Phenylalanine--tRNA ligase, which attaches phenylalanine to its tRNA, offers a binder a divided surface on its alpha subunit. One part is a set of strands where greasy phenylalanine and leucine side chains alternate with arginine and histidine. Beside it runs a helix rich in aspartate that also carries a tyrosine and a histidine. A binder must therefore bury nonpolar surface against the strands while answering positive charge in one place and negative charge in another.

The structures and the outcomes below are all computed: a structure prediction model's score for the interface set each verdict, with no laboratory assay behind it. Whether any of these designs binds is unknown.

Target, alpha subunit from Desulfovibrionaceae: MDNVKVQLENGDILEFSGELLSTASREVDHDARRSTVFEYRLFRRVDGEYLLVLDSYEKVRVRHFHLHFTALSDVQDYVSHDKGNEPLVRELFGAFHPGDDTEG

Starting minibinder, 74 residues: LNLYEMGLNDAEVREVERAVDRVNRVLDRGGTLSEAFAIVDEAAARLPDLDTPEVKAAIMQLRRAGGKPFSFAQ

Modelled complex:
Amino acid sequence: MDNVKVQLENGDILEFSGELLSTASREVDHDARRSTVFEYRLFRRVDGEYLLVLDSYEKVRVRHFHLHFTALSDVQDYVSHDKGNEPLVRELFGAFHPGDDTEG
Amino acid sequence: LNLYEMGLNDAEVREVERAVDRVNRVLDRGGTLSEAFAIVDEAAARLPDLDTPEVKAAIMQLRRAGGKPFSFAQ
């Protein structure tokens, strides 16, 4: 377990003990001059919760989101819900076995 | 999180705030993640500019004060 620091939208830093399980990113092109890059980071906190950190990069603006889950399957469902995320889901969850919970 | 800074107009902000309230009610009664997704999908169907990963994250992150984890299987 490591000391993790995550940037929050309000300028604060979320700090916790945990471990980075995986990261993945996806670029969405809106037109020739406008694109958004989404960066997903999945952490396991020492308290047993999962933290999904979503950073959105659009030109000069970065937006920071974070969501807490108690079950890894809920994180997978959350990321899979966005259409076009299928390759990102494979990248994010393919770096480790999603069934590494009780049932392996 | 300032929804107007995300480029949303008044009607879109109202839809997001309504969706947040509805998602919080799902969490309060121990509902499923699929129920929360349906709420997000309904908002996006009414106002298509809401169909983005950022708006979805804002709805799901802007739950009740205290930032409780989503626990649909407790």
């Amino acid at each position: 377990m490591d000391n993790v620091k995550v940037q929050l939208e309000n300028g604060d830093i979320l700090e916790f003990s945990g471990e980075l399980l995986s990261t993945a990113s996806r670029e969405v092109d809106h037109d020739a001059r406008r694109s958004t890059v989404f960066e997903y980071r999945l952490f396991r906190r020492v308290d047993g919760e999962y933290l999904l950190v979503l950073d959105s990069y659009e030109k000069v603006r970065v937006r920071h989101f974070h969501l807490h889950f108690t079950a890894l399957s809920d994180v997978q469902d959350y990321v899979s819900h966005d259409k076009g995320n299928e390759p990102l889901v494979r990248e994010l969850f393919g770096a480790f076995h999603p069934g590494d919970d009780t049932e392996g | 999180l300032n929804l107007y800074e995300m480029g949303l107009n008044d009607a879109e902000v109202r839809e997001v705030e309504r969706a947040v309230d509805r998602v919080n009610r799902v969490l309060d009664r121990g509902g499923t993640l699929s129920e929360a997704f349906a709420i997000v999908d309904e908002a996006a169907a009414r106002l298509p500019d809401l169909d983005t990963p950022e708006v979805k994250a804002a709805i799901m992150q802007l739950r009740r004060a205290g930032g409780k984890p989503f626990s649909f299987a407790q």

In the starting model, the binder's helix 2 (Leu33, Phe37, Asp41) faced the target's acidic helix. Its helix 3 (Pro53 to Gln61) lay across both surfaces, and its two ends ran along the strands. Each step below edited the best design so far, called the parent.

## Step 1: Asp41Phe + Arg63Leu

The first step paired Asp41Phe, on helix 2, with Arg63Leu, in the loop after helix 3. The pair scored far below the parent, which was kept. Binder Asp41 had hydrogen-bonded to target His81, whereas binder Arg63 had no steady partner on the target. Neither new side chain was placed with confidence. A likely factor is the exchange of a small, charged aspartate for a large, nonpolar ring beside a histidine, but the pairing leaves the share of each edit open.

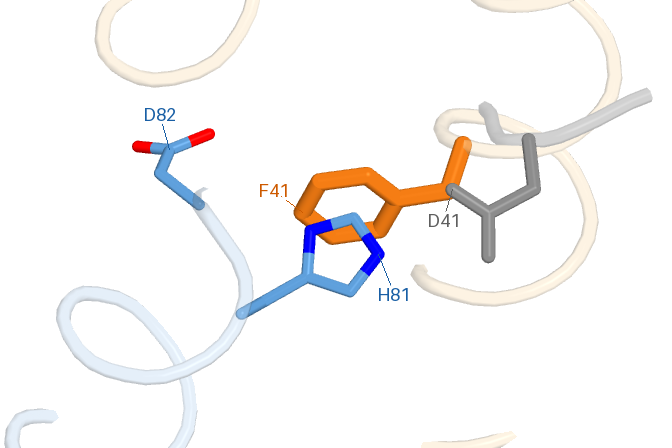
Asp41Phe laid onto the parent's pose, near target His81 and Asp82, with the old side chain in gray, the new one in orange and the target's residues in blue. These views use one predicted model apiece and draw its polar contacts as dashes; the text goes by what most predictions agree on, which may be fewer bonds.

## Step 2: Pro53Asp

Pro53Asp changed a residue at the start of helix 3. It was predicted to impair binding severely, and the parent stayed. Pro53 had packed against target Phe38 and Asp82, and the model gave no reliable position for its replacement. Aspartate probably suits this spot poorly because it puts a negative charge next to Asp82 and offers little nonpolar surface to Phe38.

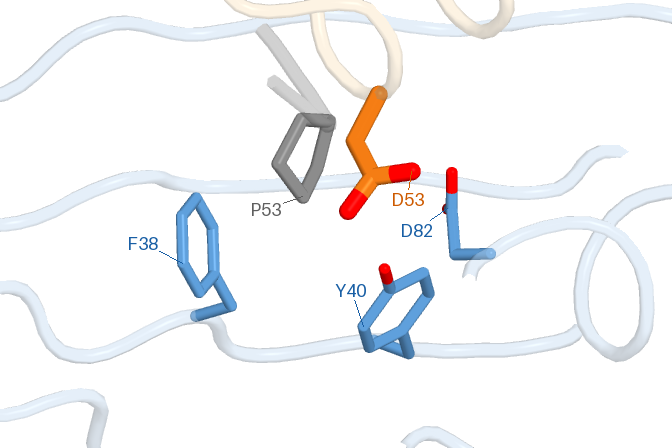
Pro53Asp laid onto the parent's pose, with target Phe38, Tyr40 and Asp82.

## Step 3: Leu33Ala

Leu33Ala shortened a side chain on helix 2. The modelled interaction became much weaker, so the parent was unchanged. Leu33 had rested against target Asp74, and alanine made no lasting contact there. The damage also spread: binder Lys56, on helix 3, lost its hold on target Tyr78 and its hydrogen bond to target His81. The smaller side chain presumably left a gap at the edge of the helix contact.

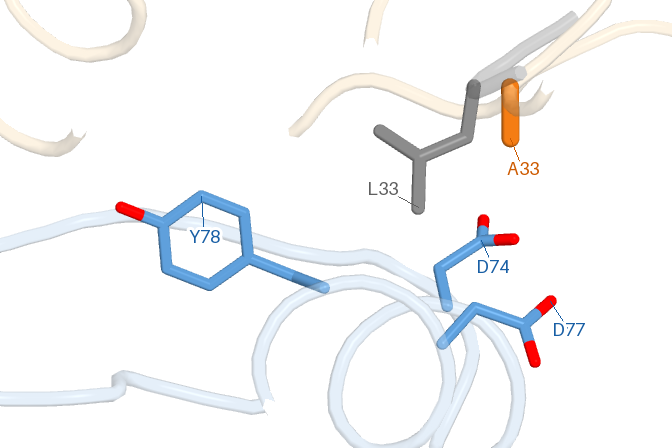
Leu33Ala, with target Asp74, Asp77 and Tyr78.

## Step 4: Asp41Tyr

Asp41Tyr returned to the helix 2 aspartate, this time as a single edit. It underperformed the parent in silico by a wide margin and was not carried forward. The hydrogen bond from Asp41 to target His81 was again at stake, and the tyrosine could not be positioned confidently. Tyrosine has a polar hydroxyl, so polarity alone does not seem to be enough. Its bulk and its lack of charge are the plausible obstacles.

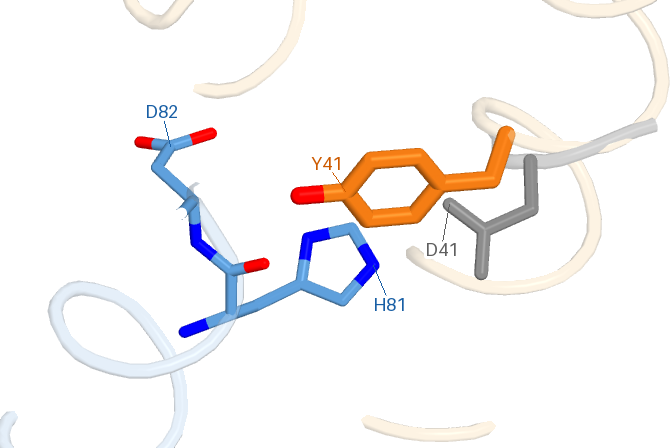
Asp41Tyr laid onto the parent's pose, with target His81 and Asp82.

## Step 5: Glu5Ile

Glu5Ile replaced a charged residue in the binder's N-terminal loop with a nonpolar one. It scored level with the parent, which remained in place. Glu5 had formed a salt bridge with target Arg61, and its backbone had hydrogen-bonded to target Arg63. Isoleucine gave up the salt bridge but kept the backbone bond. The charge pair therefore appears to add little to the prediction, perhaps because it sits at an exposed edge.

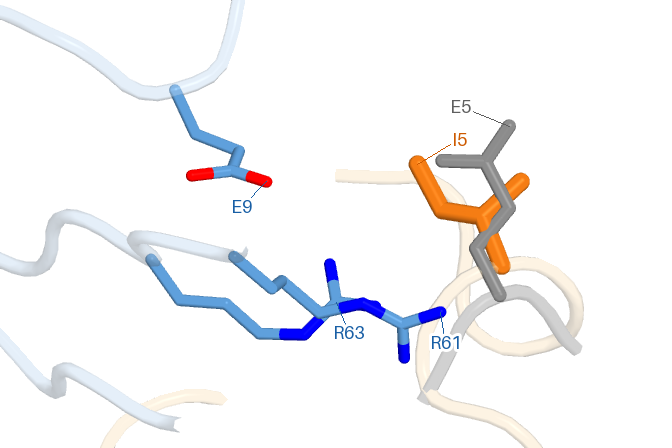
Glu5Ile, with target Glu9, Arg61 and Arg63.

## Step 6: Arg63Glu + Phe72Arg

This step joined Arg63Glu, in the loop after helix 3, to Phe72Arg, near the binder's C-terminus. The modelled interaction was essentially unchanged, and the parent was retained. Binder residue 63 had no steady target contact before or after. Residue 72 went from a marginal touch on target Asp74 to equally slight ones on Ser73 and Asp74. Elsewhere, binder Glu54 gained a salt bridge with target Arg63, while the backbone hydrogen bond from binder Ala57 to target Tyr78 disappeared. Such gains and losses may have offset each other.

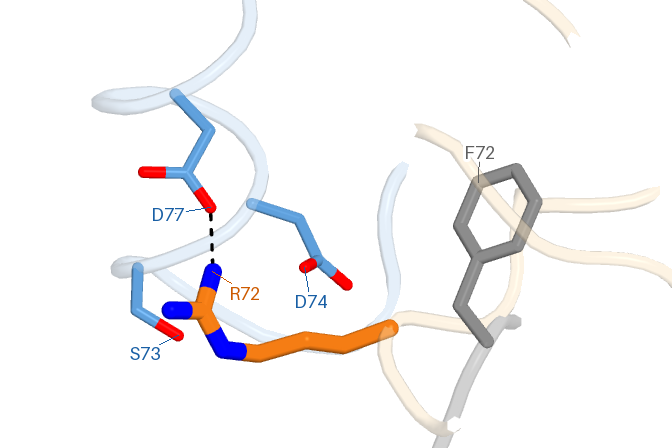
Phe72Arg, with target Ser73, Asp74 and Asp77.

## Step 7: Lys56Asp + Pro69Asn

Lys56Asp, on helix 3, was combined with Pro69Asn, in the C-terminal loop. The double edit was predicted to impair binding greatly, leaving the parent as it was. Lys56 had been one of the busiest residues in the interface: it hydrogen-bonded to the backbone of target Tyr78 and to His81, packed on Tyr78 and formed a salt bridge with Asp82. Pro69 had packed on target Glu49 and His68. Neither replacement settled into a trustworthy position. Reversing the charge opposite Asp82 would be expected to cause repulsion, though the asparagine may have contributed too.

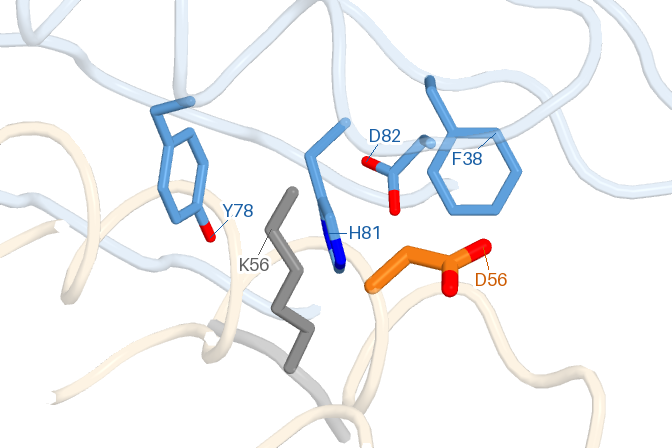
Lys56Asp laid onto the parent's pose, with target Phe38, Tyr78, His81 and Asp82.

## Step 8: Asp41Tyr + Lys56Asp

Two edits seen earlier, Asp41Tyr on helix 2 and Lys56Asp on helix 3, were now made together. The result fell far below the parent, which stayed. Both original residues had reached target His81, and Lys56 had also held Tyr78 and Asp82. The model was unsure of both new side chains. Asp41Tyr had already done large predicted harm alone, so this step says little about how much Lys56Asp added.

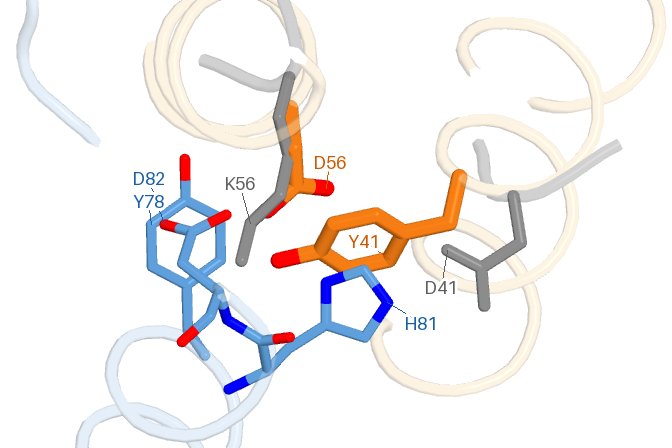
Asp41Tyr and Lys56Asp laid onto the parent's pose, with target Tyr78, His81 and Asp82.

## Step 9: Pro69Leu

Pro69Leu put a larger, more flexible nonpolar side chain in the C-terminal loop. In silico it did far worse than the parent, which was kept. Pro69 had packed on target Glu49 and His68, but leucine found no lasting contact. Binder Lys56 also lost its interactions with target Tyr78 and His81. Extra greasy surface evidently did not help here, possibly because the bulkier side chain disturbed how the loop lay.

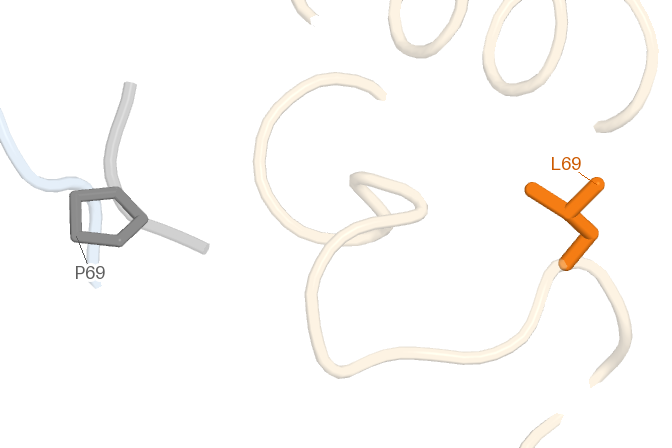
Pro69Leu, with the old binder laid onto the new pose and no target residue close enough to be drawn.

## Step 10: Leu33Gly

Leu33Gly removed the whole side chain at the helix 2 position trimmed in step 3. It scored below the parent, though not as far below as Leu33Ala had, and the parent stood. The packing on target Asp74 vanished, as it had with alanine. This time Lys56 kept its contacts, and binder Pro69 gained packing on target Phe69. Losing the leucine's bulk fits both declines. Size alone does not explain why glycine was the milder change.

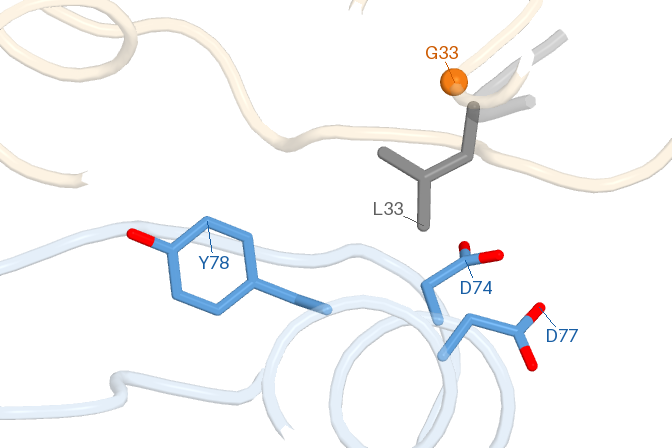
Leu33Gly, with target Asp74, Asp77 and Tyr78.

## Step 11: Leu47Tyr + Pro69Ala

Leu47Tyr, in the loop between helices 2 and 3, was paired with Pro69Ala, in the C-terminal loop. The pair was predicted to improve binding and became the new parent. The contacts do not show why. Position 47 touched nothing on the target before or after, Ala69 lost the packing on target Glu49 and His68, and binder Phe70 no longer packed on target Phe69. Any benefit may lie within the binder itself, and the two edits cannot be separated.

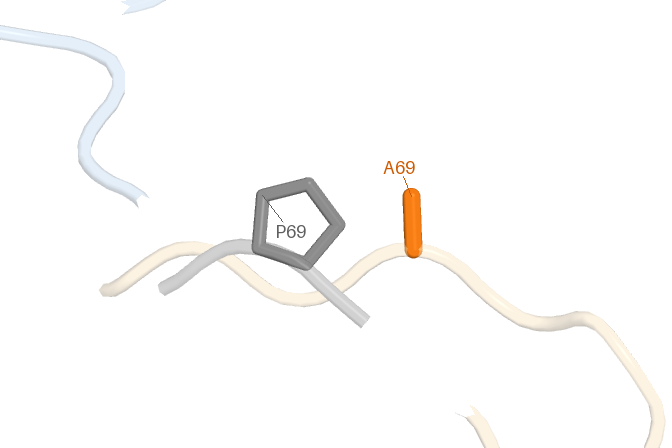
Pro69Ala, with the old binder laid onto the new pose and no target residue close enough to be drawn.

## Step 12: Ala36Val

Ala36Val enlarged a small nonpolar residue on helix 2. It outperformed the parent in silico and replaced it. Neither alanine nor valine made a steady contact with the target, so any effect had to be indirect. Binder Met60 now packed on target Leu67, and Ala69 on Glu49 and Phe69, while Lys56 lost some packing on Asp82. The added bulk may have steadied the binder's own structure, but the contacts cannot confirm that.

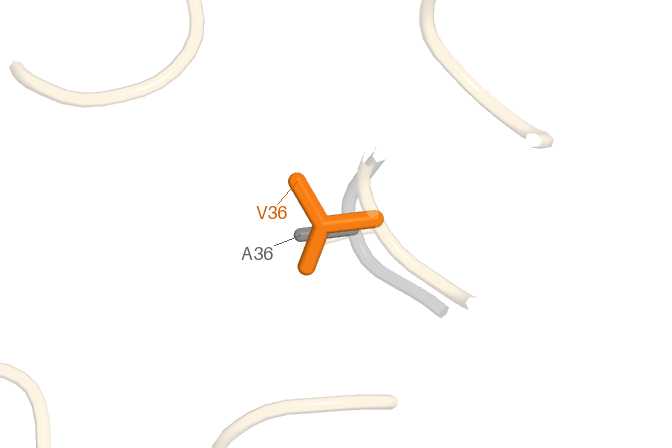
Ala36Val, with no target residue close enough to be drawn.

## Step 13: Glu54Tyr + Lys56Gly

Glu54Tyr and Lys56Gly altered two nearby residues on helix 3. The modelled interaction weakened drastically, and the parent from step 12 was kept. Glu54 had packed on target Phe38, Ser56 and Phe65 and hydrogen-bonded to Ser56, while Lys56 had its cluster of contacts with Tyr78, His81 and Asp82. Neither replacement was modelled with confidence. Glycine has no side chain with which to replace lysine's charge or reach, which probably mattered, but the effect of the tyrosine cannot be separated from it.

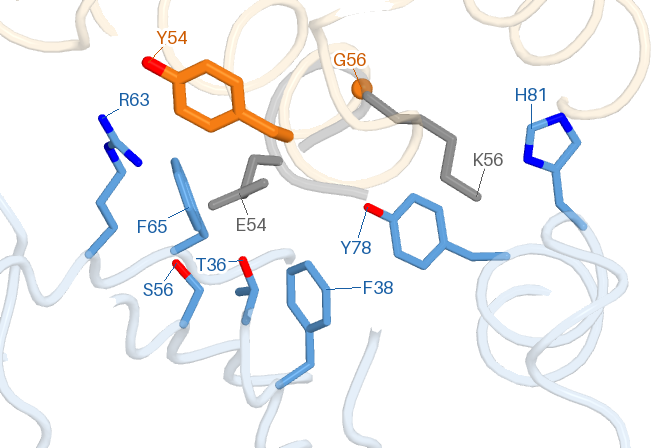
Glu54Tyr and Lys56Gly, with target Thr36, Phe38, Ser56, Arg63, Phe65, Tyr78 and His81.

## Step 14: Glu5Asp

Glu5Asp shortened the acidic side chain in the N-terminal loop. It scored about the same as the parent, which was not replaced. In this parent, the steady contact at position 5 was the backbone hydrogen bond to target Arg63, and aspartate preserved it. The same bond had survived the change to isoleucine, so the side chain here seems to matter less than the path of the backbone.

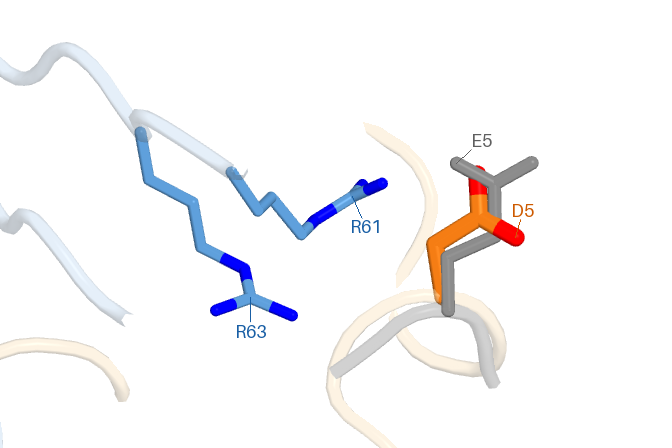
Glu5Asp, with target Arg61 and Arg63.

## Step 15: Asp41Glu + Pro53Ala

Asp41Glu lengthened the acidic side chain on helix 2, and Pro53Ala trimmed the residue at the start of helix 3. Together they scored far below the parent, which remained. Glu41 made only a fleeting contact with target His81, and Ala53 only weak ones with Phe38, Tyr78 and Asp82. The whole binder shifted, losing the backbone bond from Glu5 to target Arg63 and the packing of Leu33 on Asp74. Glutamate keeps the negative charge, so the extra length may be at fault, or the loss of proline's surface, or both.

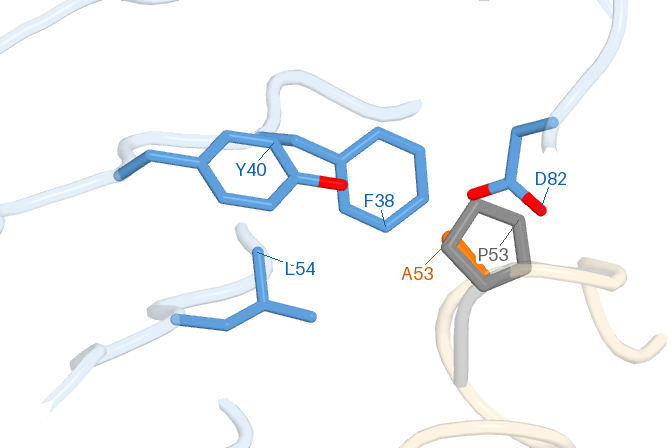
Pro53Ala, with target Phe38, Tyr40, Leu54 and Asp82.

## Step 16: Lys68Arg

Lys68Arg exchanged one positively charged residue for another in the C-terminal loop. It was predicted to improve binding and became the parent. The contacts offer no clear reason: both side chains only grazed target His68, and the one recorded change was a loss, that of binder Gln61 packing on target His66.

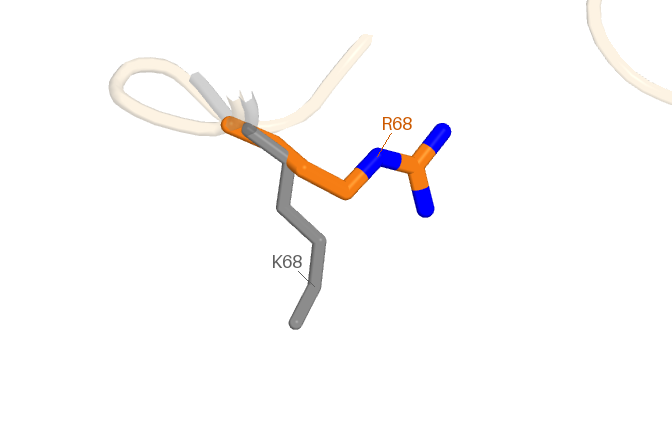
Lys68Arg, with no target residue close enough to be drawn.

## The resulting design

The best design carried Leu47Tyr, Pro69Ala, Ala36Val and Lys68Arg, and it scored far above the starting design. Its modelled interface, predicted with confidence, kept the original anchors on helices 2 and 3. It also showed binder Glu54 in a salt bridge with target Arg63, and Phe72 packing on target Phe69 and Asp74.

Final design: LNLYEMGLNDAEVREVERAVDRVNRVLDRGGTLSEVFAIVDEAAARYPDLDTPEVKAAIMQLRRAGGRAFSFAQ

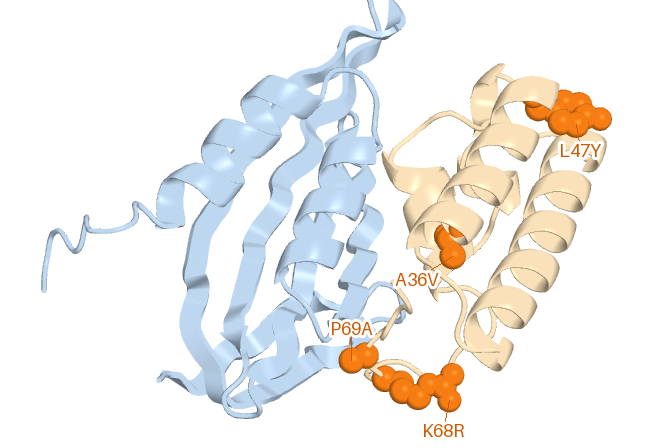
The whole final complex, with the target in pale blue, the binder in pale orange and the side chains that differ from the start as orange spheres.

## What this target wants from a binder

The predictions favor a compact acidic residue opposite target His81. Asp41 filled that role, and tyrosine alone was strongly unfavorable. Phenylalanine and glutamate also did badly, though each came with a second edit. Facing target Asp74, they favor a full-sized nonpolar side chain such as Leu33, since both alanine and glycine cost predicted strength.

At the start of helix 3, a compact nonpolar residue suits the space between target Phe38 and Asp82. Pro53 served there, and a negative charge is best avoided. Lys56 matches its surroundings well, with a long, positively charged side chain reaching target Tyr78, His81 and Asp82. Aspartate and glycine accompanied large losses there, but neither was tested alone. Glu54 likewise looks worth keeping for its contacts with target Phe38, Ser56 and Phe65, on equally indirect evidence.

Near target Glu49 and His68, the predictions disfavor a bulky leucine at position 69. Alanine was part of a better design, but its own contribution is unproven. Position 5 tolerated changes of charge and size while its backbone bond to target Arg63 held. Finally, Ala36Val and Lys68Arg improved the score without new steady contacts of their own, so residues outside the main contacts also deserve attention.